Researcher: The target is a carrier domain-containing protein from Thalassobaculum.

Target sequence: MSAERFETVCAVVAETLDVDRAEIDADTCSATLPLWDSLAHLMIINAVEKRFDIVLPRRDAYTVRNVGELAGLVDRQLATGA

Starting nanobody, numbered sequentially: QVQLAETGGGLVQPGGARTLSCAASESILNFVLMGWYRQAPGKPRELVAEIDYLGTTYYGDSLKGRFTISRDNAANTVNLQMNNLAPEDTALYYCNALQLIGAIAYDYWGQGTQVTVSS

Predicted starting complex, target first:
């Protein structure tokens, strides 16, 4: 996965949550950032899909546990020609 | 405890059509995702179709075009329209619902309804 793609995912997450980019890394999740609740999770998925112009597999999107997993899912979806 | 109930299974002739329905013990609006899976004897369970809270659908690769998932909010059901059925569609069809609470996913499954396609 390119550093540019990972940075873009982190930026989208930070923007969606309205937090400093510095608070976001691969391990960021609802346990480490309580602002990431159920509604925020849905907003993050929508924002990522719009930013990359993709549709993620729905179950995988809703079950990711942190930013690193989300970025991996995005990378895999882009590789399969979404 | 969330309970899911499948209906609409049974025997159908090749080329036929059938609609499966999944009713939930609470509002289907409480689930971020609902879907249908199937399992034929000797094969792994596979995704048939899923629909999320926005109406976004996703289909199993081999099933796209013959099957349609839809949500009926008035009936509180998620439905699977199956067209042009063939013997390879014979399987136990399961309803699945996913609930997101505090960004944690909780998974619910029905008991399944058998669809049998015979000559």
């Amino acid at each position: 996965m390119s550093a540019e793609r990972f940075e873009t995912v982190c930026a989208v997450v930070a923007e969606t949550l309205d937090v400093d980019r510095a608070e976001i890394d691969a391990d960021t999740c609802s346990a480490t950032l309580p602002l990431w609740d159920s509604l925020a999770h849905l907003m993050i998925i929508n924002a990522v899909e719009k930013r990359f112009d993709i549709v993620l597999p729905r179950r995988d999107a809703y079950t990711v546990r942190n930013v690193g997993e989300l970025a991996g899912l995005v990378d895999r979806q882009l590789a399969t020609g979404a | 405890q969330v309970q899911l109930a499948e209906t609409g299974g049974g025997l159908v002739q090749p080329g036929g059509a059938r609609t499966l329905s999944c009713a939930a013990s609470e509002s289907i609006l409480n689930f971020v995702l609902m879907g249908w899976y199937r399992q034929a004897p000797g094969k792994p369970r596979e995704l048939v179709a899923e629909i999320d809270y926005l109406g976004t659908t996703y289909y199993g690769d081999s099933l796209k075009g013959r099957f349609t998932i839809s949500r009926d909010n008035a009936a509180n059901t998620v439905n699977l329209q199956m067209n042009n059925l063939a013997p390879e569609d014979t399987a136990l069809y399961y309803c699945n619902a996913l609930q997101l609470i505090g960004a944690i996913a909780y998974d619910y499954w029905g008991q399944g309804t058998q669809v049998t396609v015979s000559s």

Modeller: All structures and binding outcomes here are computed predictions, not measurements.

Researcher: I'm deciding whether to order Y53R+L54K. Does it bind better or worse than the starting design?

Modeller: Worse; predicted binding drops, and no reliable pose emerges. The binder's Tyr53, in CDR2, rests on target Leu42, while Leu54 has no stable contact. Two added positive charges may suit this partly hydrophobic, arginine-bearing surface poorly.

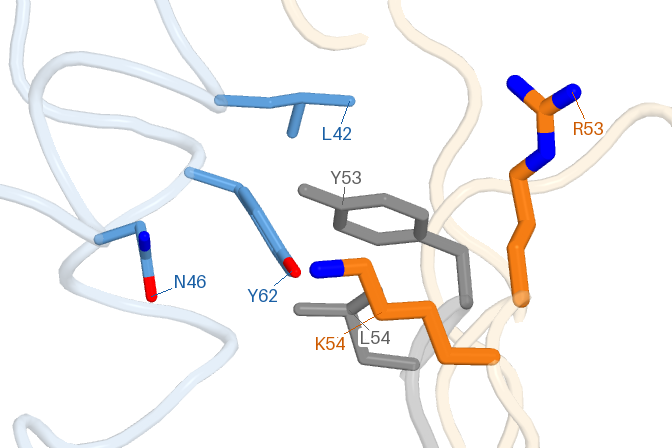
Y53R+L54K near target Leu42, Asn46 and Tyr62, with old side chains gray, new ones orange and target residues blue. Only one of the repeated predictions is pictured each time, with dashes for its possible hydrogen bonds; the discussion ignores those that don't recur across predictions.

Researcher: What happens with Y58V+G102R+A105L+D107L?

Modeller: Predicted binding gets much weaker, with no dependable pose. Originally, binder Tyr58 touches target Pro57, Gly102's backbone hydrogen-bonds to target Ser38, and Asp107 forms a salt bridge with target Arg59. Leucine cannot replace that charge pairing, though any of the four mutations could contribute.

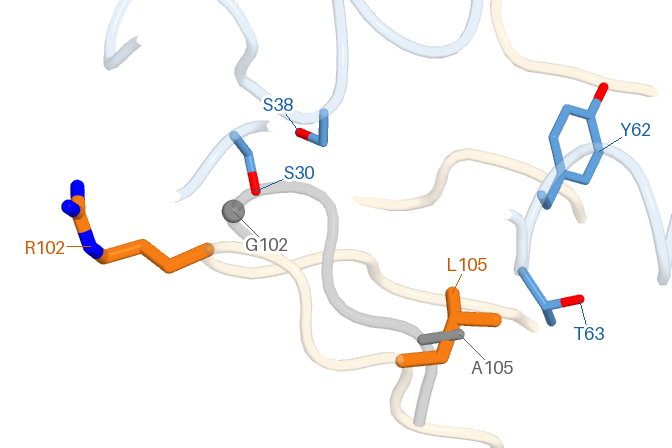
A105L and G102R with target Ser30, Ser38, Tyr62 and Thr63.

Researcher: Is binding preserved, improved or reduced following L33N+L98I?

Modeller: Improved, the prediction says, making this the best design so far. In CDR1, Asn33 keeps leucine's contacts with target Arg58 and Tyr62 but leaves Arg59. In CDR3, Ile98 adds Arg59 to the existing contact with target Thr63. Three hydrogen bonds disappear elsewhere, so the contacts don't fully explain the gain.

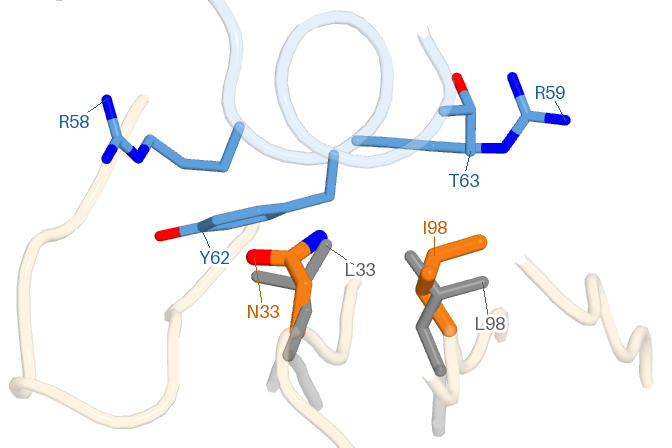
L33N+L98I with target Arg58, Arg59, Tyr62 and Thr63.

Researcher: Is N33S+D52E deleterious?

Modeller: Yes, strongly so in the prediction. Ser33 loses target Arg58. Glu52 retains aspartate's salt bridge to Arg58 and hydrogen bond to target Tyr62, but binder Glu50 loses its hydrogen bonds to the target backbone at Arg58 and Arg59. The longer acid or smaller serine may unsettle that neighbour.

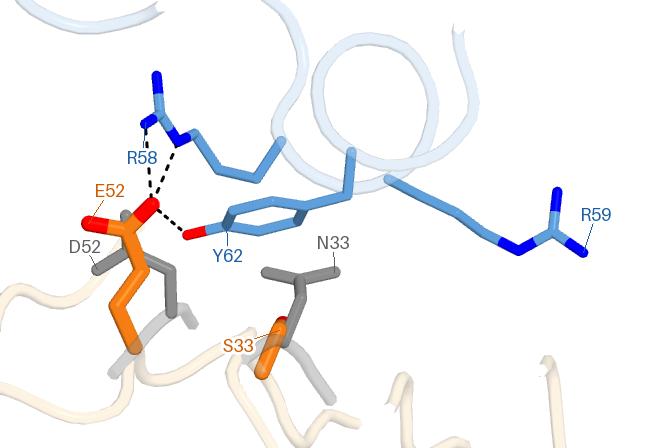
N33S+D52E with target Arg58, Arg59 and Tyr62.

Researcher: How would binding shift with G102D+A103G+A105G?

Modeller: It is expected to strengthen, so these CDR3 mutations carry forward. Position 102 goes from grazing the target to a backbone hydrogen bond with its Ser38. Gly103 trades alanine's packing on target Trp36 and Asp37 for backbone bonds to Ser38 and His41, while Gly105 eases off target Thr63. Removing methyl groups may let the loop's backbone settle closer.

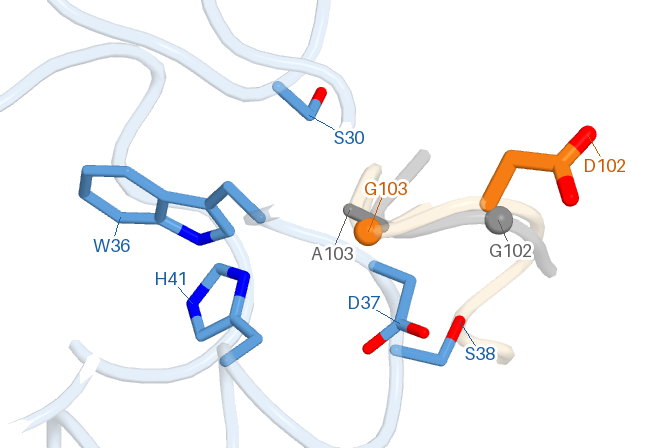
G102D and A103G with target Trp36, Asp37, Ser38 and His41.

Researcher: Does E50L+Y53H+T56E+N96K reduce affinity?

Modeller: Yes, predicted affinity falls sharply, and no pose is trustworthy. Leucine cannot make binder Glu50's hydrogen bonds to the target backbone. Tyr53's contacts with target Leu42 and Tyr62, and Thr56's with Arg58, are also at stake, and Lys96 might repel target Arg59.

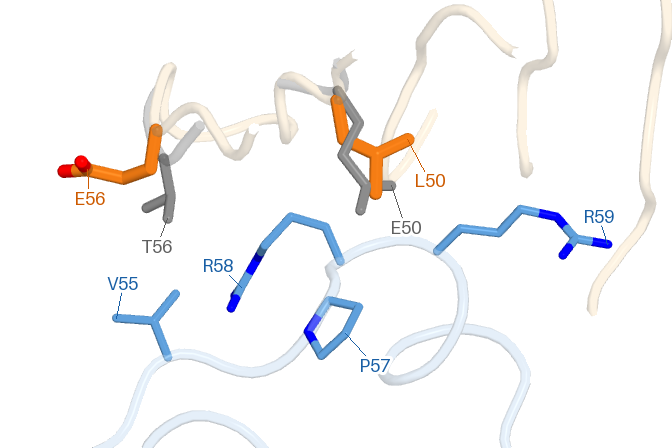
E50L and T56E, overlaid on the earlier pose, near target Pro57, Arg58 and Arg59.

Researcher: Would E50S+D52R+T56I+G103D bind better or worse than the best design so far?

Modeller: Far worse, by prediction, with no convincing placement. The binder loses both acids beside target Arg58, and Arg52 puts a like charge where a salt bridge was. Asp103 may also crowd the loop against target Ser38.

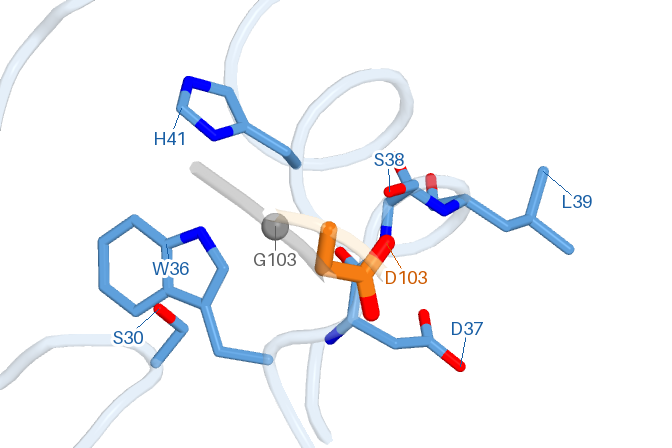
G103D, overlaid on the earlier pose, near target Asp37, Ser38 and His41.

Researcher: What happens if we go with Y58Q+N96G+G103S?

Modeller: Computed binding gets much weaker, and the pose is unresolved. Binder Tyr58 covers target Val55 through Arg58 and hydrogen-bonds to Gln77, whereas Asn96 only brushes target Arg59. Glutamine may cover that patch poorly, or serine may disturb the backbone bonds at binder position 103.

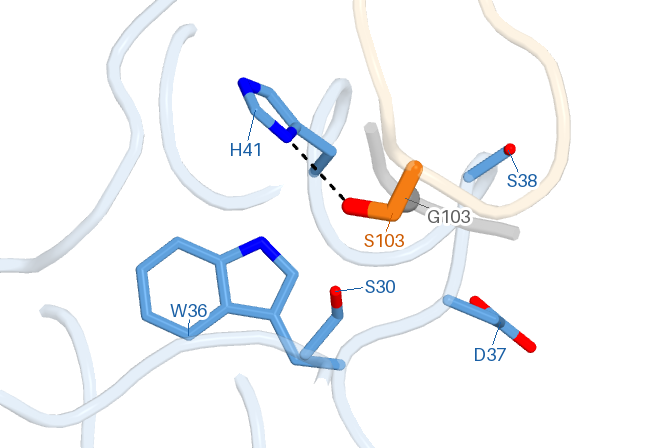
G103S with target Trp36, Asp37, Ser38 and His41.

Researcher: Is binding preserved, improved or reduced by Y53L+I98L+L100R?

Modeller: Greatly reduced, in a shifted predicted pose. Leu53 leaves target Leu42 and Tyr62 for Leu39, and Leu98 exchanges target Arg59 for Tyr62. Arg100 gives up Leu42 but hydrogen-bonds to target Ser30, His41 and nearby backbone. Those bonds apparently don't compensate for lost packing and binder Glu50's broken bond to Arg58.

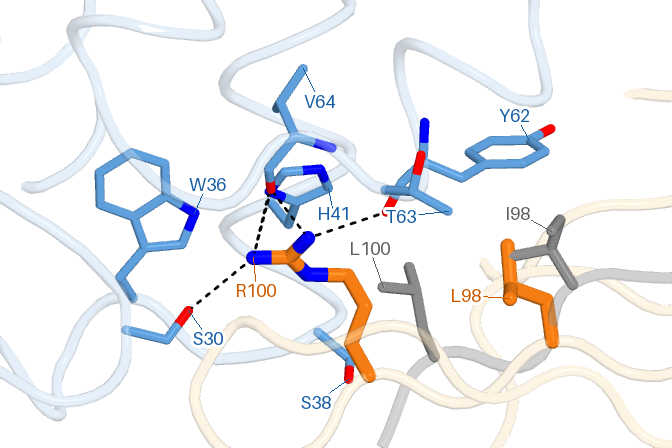
L100R and I98L with target Ser30, His41, Tyr62 and Thr63.

Researcher: Is N33L+L54E+I98L+G103A deleterious?

Modeller: Yes, the modelled loss is large. Leu33 regains target Arg59 as Leu98 leaves it, and Glu54 finds no lasting partner. Ala103 packs on target Trp36, Asp37 and His41 but loses the backbone bond to His41. Binder Glu50's two bonds to the target backbone also go. Three of these mutations are reversions, so undoing earlier gains is a plausible cause.

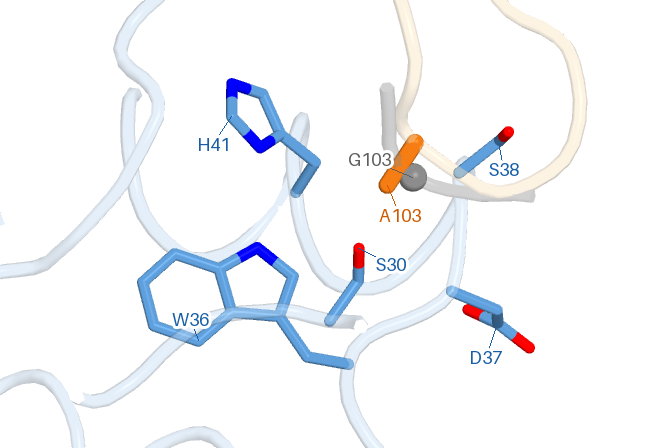
G103A with target Trp36, Asp37, Ser38 and His41.

Researcher: How would binding shift with D52I+Y58V?

Modeller: It is predicted to weaken greatly. Ile52 touches target Arg58 but cannot supply the salt bridge or the hydrogen bond to target Tyr62. Val58 has no steady hold on the patch tyrosine covered, and binder Glu50 again loses its bonds to the backbone.

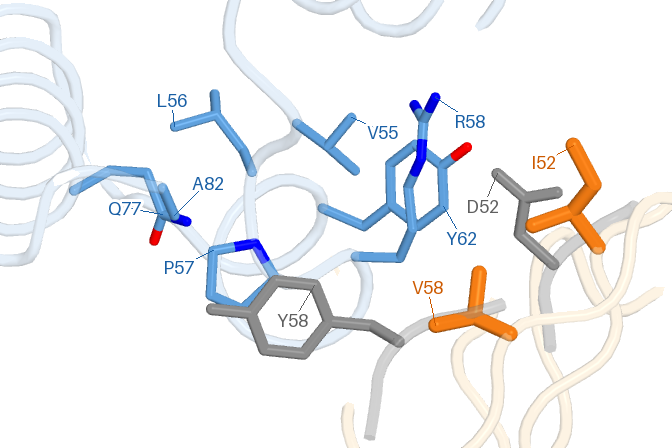
D52I+Y58V with target Pro57, Arg58, Tyr62 and Gln77.

Researcher: Does N33L+Y53L+I98L reduce affinity?

Modeller: Yes, computed affinity drops steeply and the binder shifts. Leu33 trades target Arg58 for Arg59, Leu53 keeps target Leu42 but loses Tyr62, and Leu98 adds Tyr62. Binder Glu50 gains a salt bridge to Arg59 while losing its bond to Arg58's backbone, suggesting that charge pairing alone is not enough.

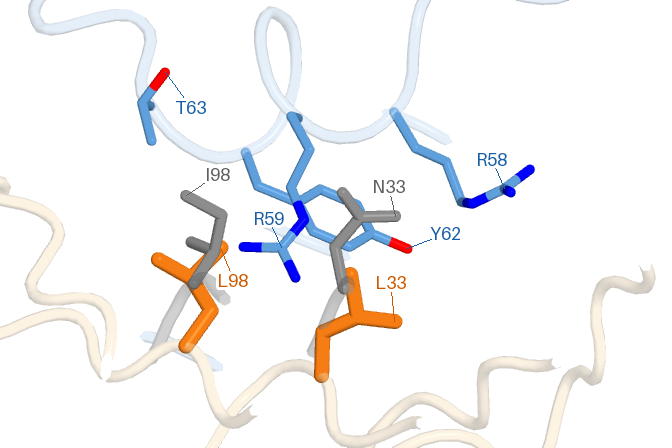
N33L and I98L with target Arg58, Arg59, Tyr62 and Thr63.

Researcher: Would V32A+L54S+Y58I+I98V bind better or worse than the best design so far?

Modeller: Better; predicted binding improves, and all four carry forward. Ala32 still touches target Tyr62, and Ser54 remains uninvolved. Ile58 keeps only target Pro57 and Arg58, so tyrosine's wider reach seems dispensable. Val98 adds Tyr62 to target Arg59 and Thr63, and framework Trp109 now meets Arg59. Smaller side chains may allow a snugger fit, though no single mutation can be credited.

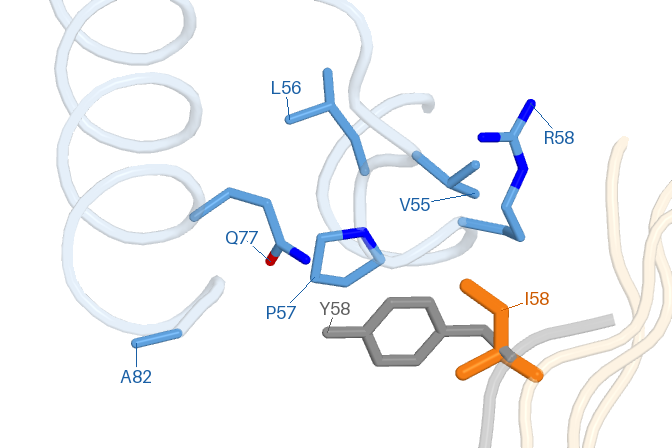
Y58I with target Val55, Pro57, Arg58 and Gln77.

Researcher: What happens with E50D+I104F?

Modeller: Predicted binding gets weaker. Asp50 forms a salt bridge with target Arg58 but lacks glutamate's bonds to the backbone, perhaps because it is too short. Phe104, like isoleucine, hardly engages. Binder Phe31 gains contacts around target Leu42, but Ala32, Asp52 and Tyr53 each lose an interaction with target Tyr62.

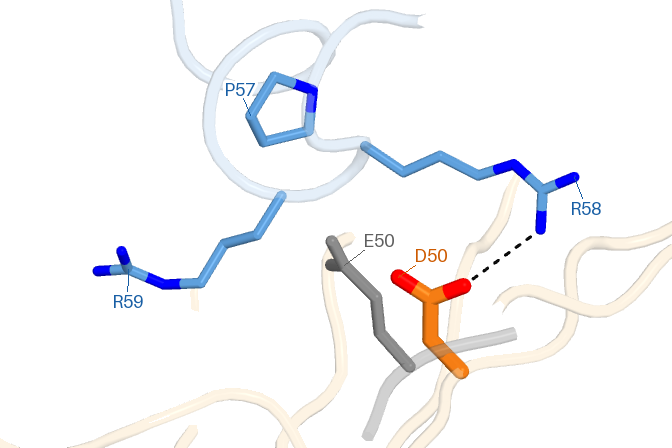
E50D with target Pro57, Arg58 and Arg59.

Researcher: Is binding preserved, improved or reduced following E50D+I58F+G103D?

Modeller: Heavily reduced, and the predicted pose is different. Asp50 and Phe58 move from the target's Arg58 region to Tyr62. Asp103 leaves target Ser38 and His41 for a hydrogen bond to Asn46 and a salt bridge with the target's Lys50. These new partners appear to be poor substitutes.

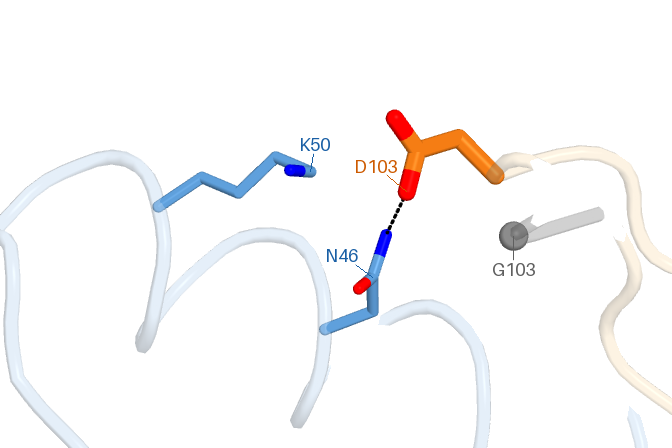
G103D near target Asn46 and Lys50, with the old binder overlaid on the new pose.

Researcher: Is D52E+Y53W+D102N+G103F deleterious?

Modeller: Yes, severely by prediction, leaving no credible pose. Glu52 and Trp53 enlarge residues that sit against target Tyr62. Asn102 drops a charge, and Phe103 adds a ring where glycine's backbone meets target Ser38 and His41. Crowding is a plausible cause.

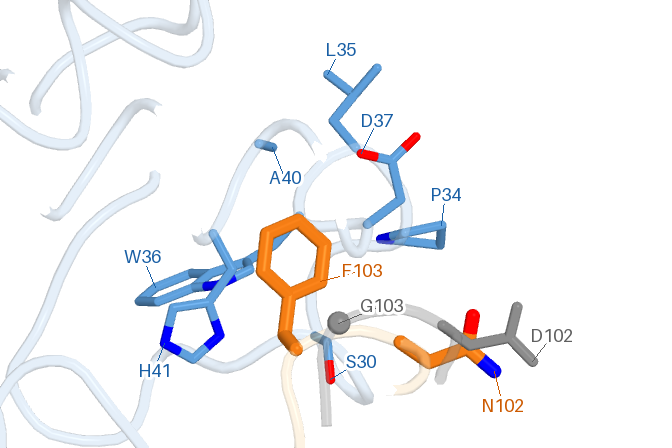
D102N and G103F, overlaid on the earlier pose, near target Trp36, Asp37 and His41.

Researcher: How would binding shift with Y53V+L100I?

Modeller: It would likely weaken a great deal; the predicted pose is uncertain. Binder Tyr53 and Leu100 both pack on target Leu42, with Leu100 also touching His41 and bonding to Ser38 through its backbone. Both replacements are hydrophobic, so reach and shape probably matter too.

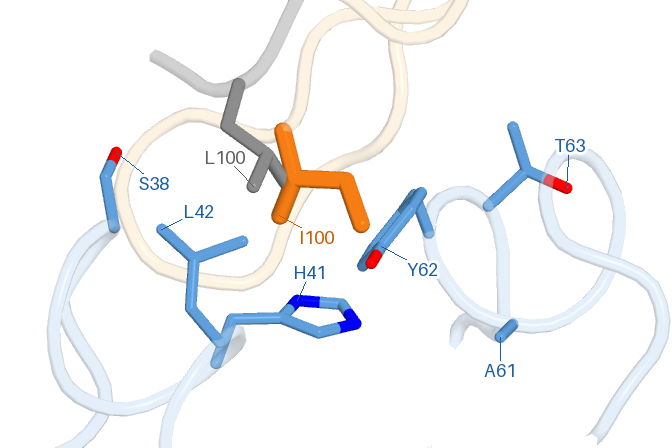
L100I, overlaid on the earlier pose, near target Ser38, His41 and Leu42.

Researcher: Does L100K+I101Q reduce affinity?

Modeller: Yes, predicted affinity falls a long way, without a reliable pose. Binder Ile101 only skims target Ser38, so I suspect Lys100 more: it brings a charge to where leucine nestles against target His41 and Leu42.

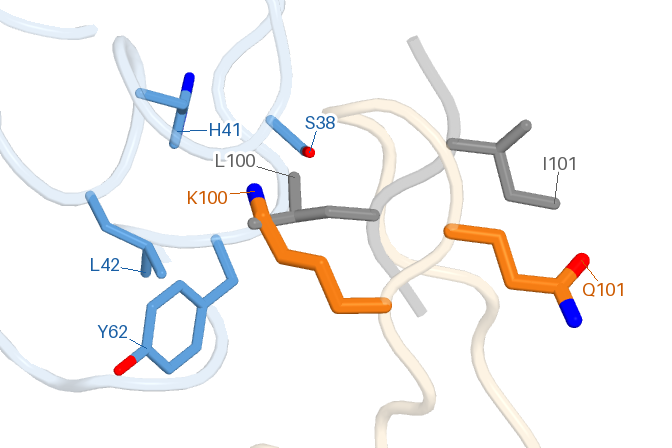
L100K+I101Q with target Ser38, His41, Leu42 and Tyr62.

Researcher: Would D102T+G103T+I104Y+D107H bind better or worse than the best design so far?

Modeller: Far worse in the prediction, with no settled pose. Branched threonines may distort the binder backbone that bonds to target Ser38, and His107 removes the acid paired with target Arg59. Position 104 had little contact to lose.

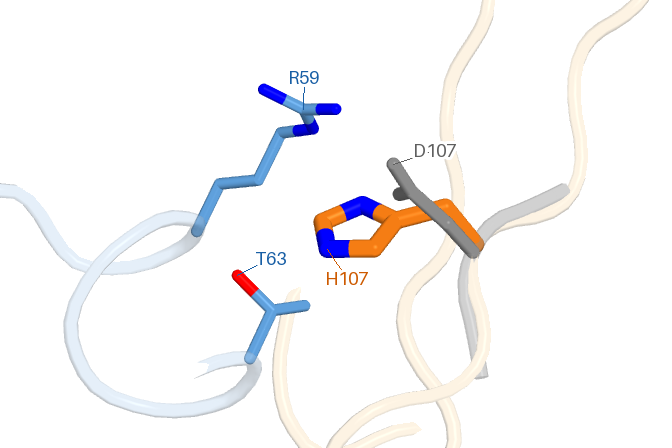
D107H, overlaid on the earlier pose, near target Arg59 and Thr63.

Researcher: Which candidate is best overall?

Modeller: The one combining L33N+L98I, then G102D+A103G+A105G, then V32A+L54S+Y58I+I98V. It is predicted to bind far better than the start, with a confidently modelled interface.

Final sequence: QVQLAETGGGLVQPGGARTLSCAASESILNFANMGWYRQAPGKPRELVAEIDYSGTTIYGDSLKGRFTISRDNAANTVNLQMNNLAPEDTALYYCNAVQLIDGIGYDYWGQGTQVTVSS

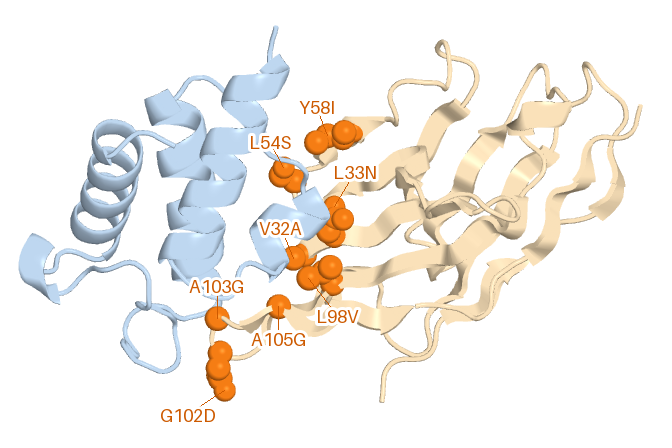
The final complex, with the target pale blue, the binder pale orange and side chains that differ from the start as orange spheres.

Researcher: What does this target want from a binder?

Modeller: The predictions favor acids of the right length around its arginines: binder Glu50 bonding to the backbone of Arg58 and Arg59, Asp52 pairing with Arg58 and bonding to Tyr62, and Asp107 pairing with Arg59. Framework Tyr37 and Trp109 also pack against Arg59.

They favor the binder's aromatic Tyr53 and aliphatic Leu100 against target Leu42, and compact Ala32, Asn33 and Val98 around target Tyr62. Binder Thr56 and Ile58 cover the target's Pro57 and Arg58 region. In CDR3, the backbone of Leu100, Asp102 and Gly103 holds target Ser38, with Gly103 also bonding to His41.

They disfavor adding positive charges, removing or resizing the acids at binder positions 50 and 52, replacing Tyr53 or Leu100, and putting a side chain back at 103. Every candidate changes several residues, so these single-position preferences remain inferences.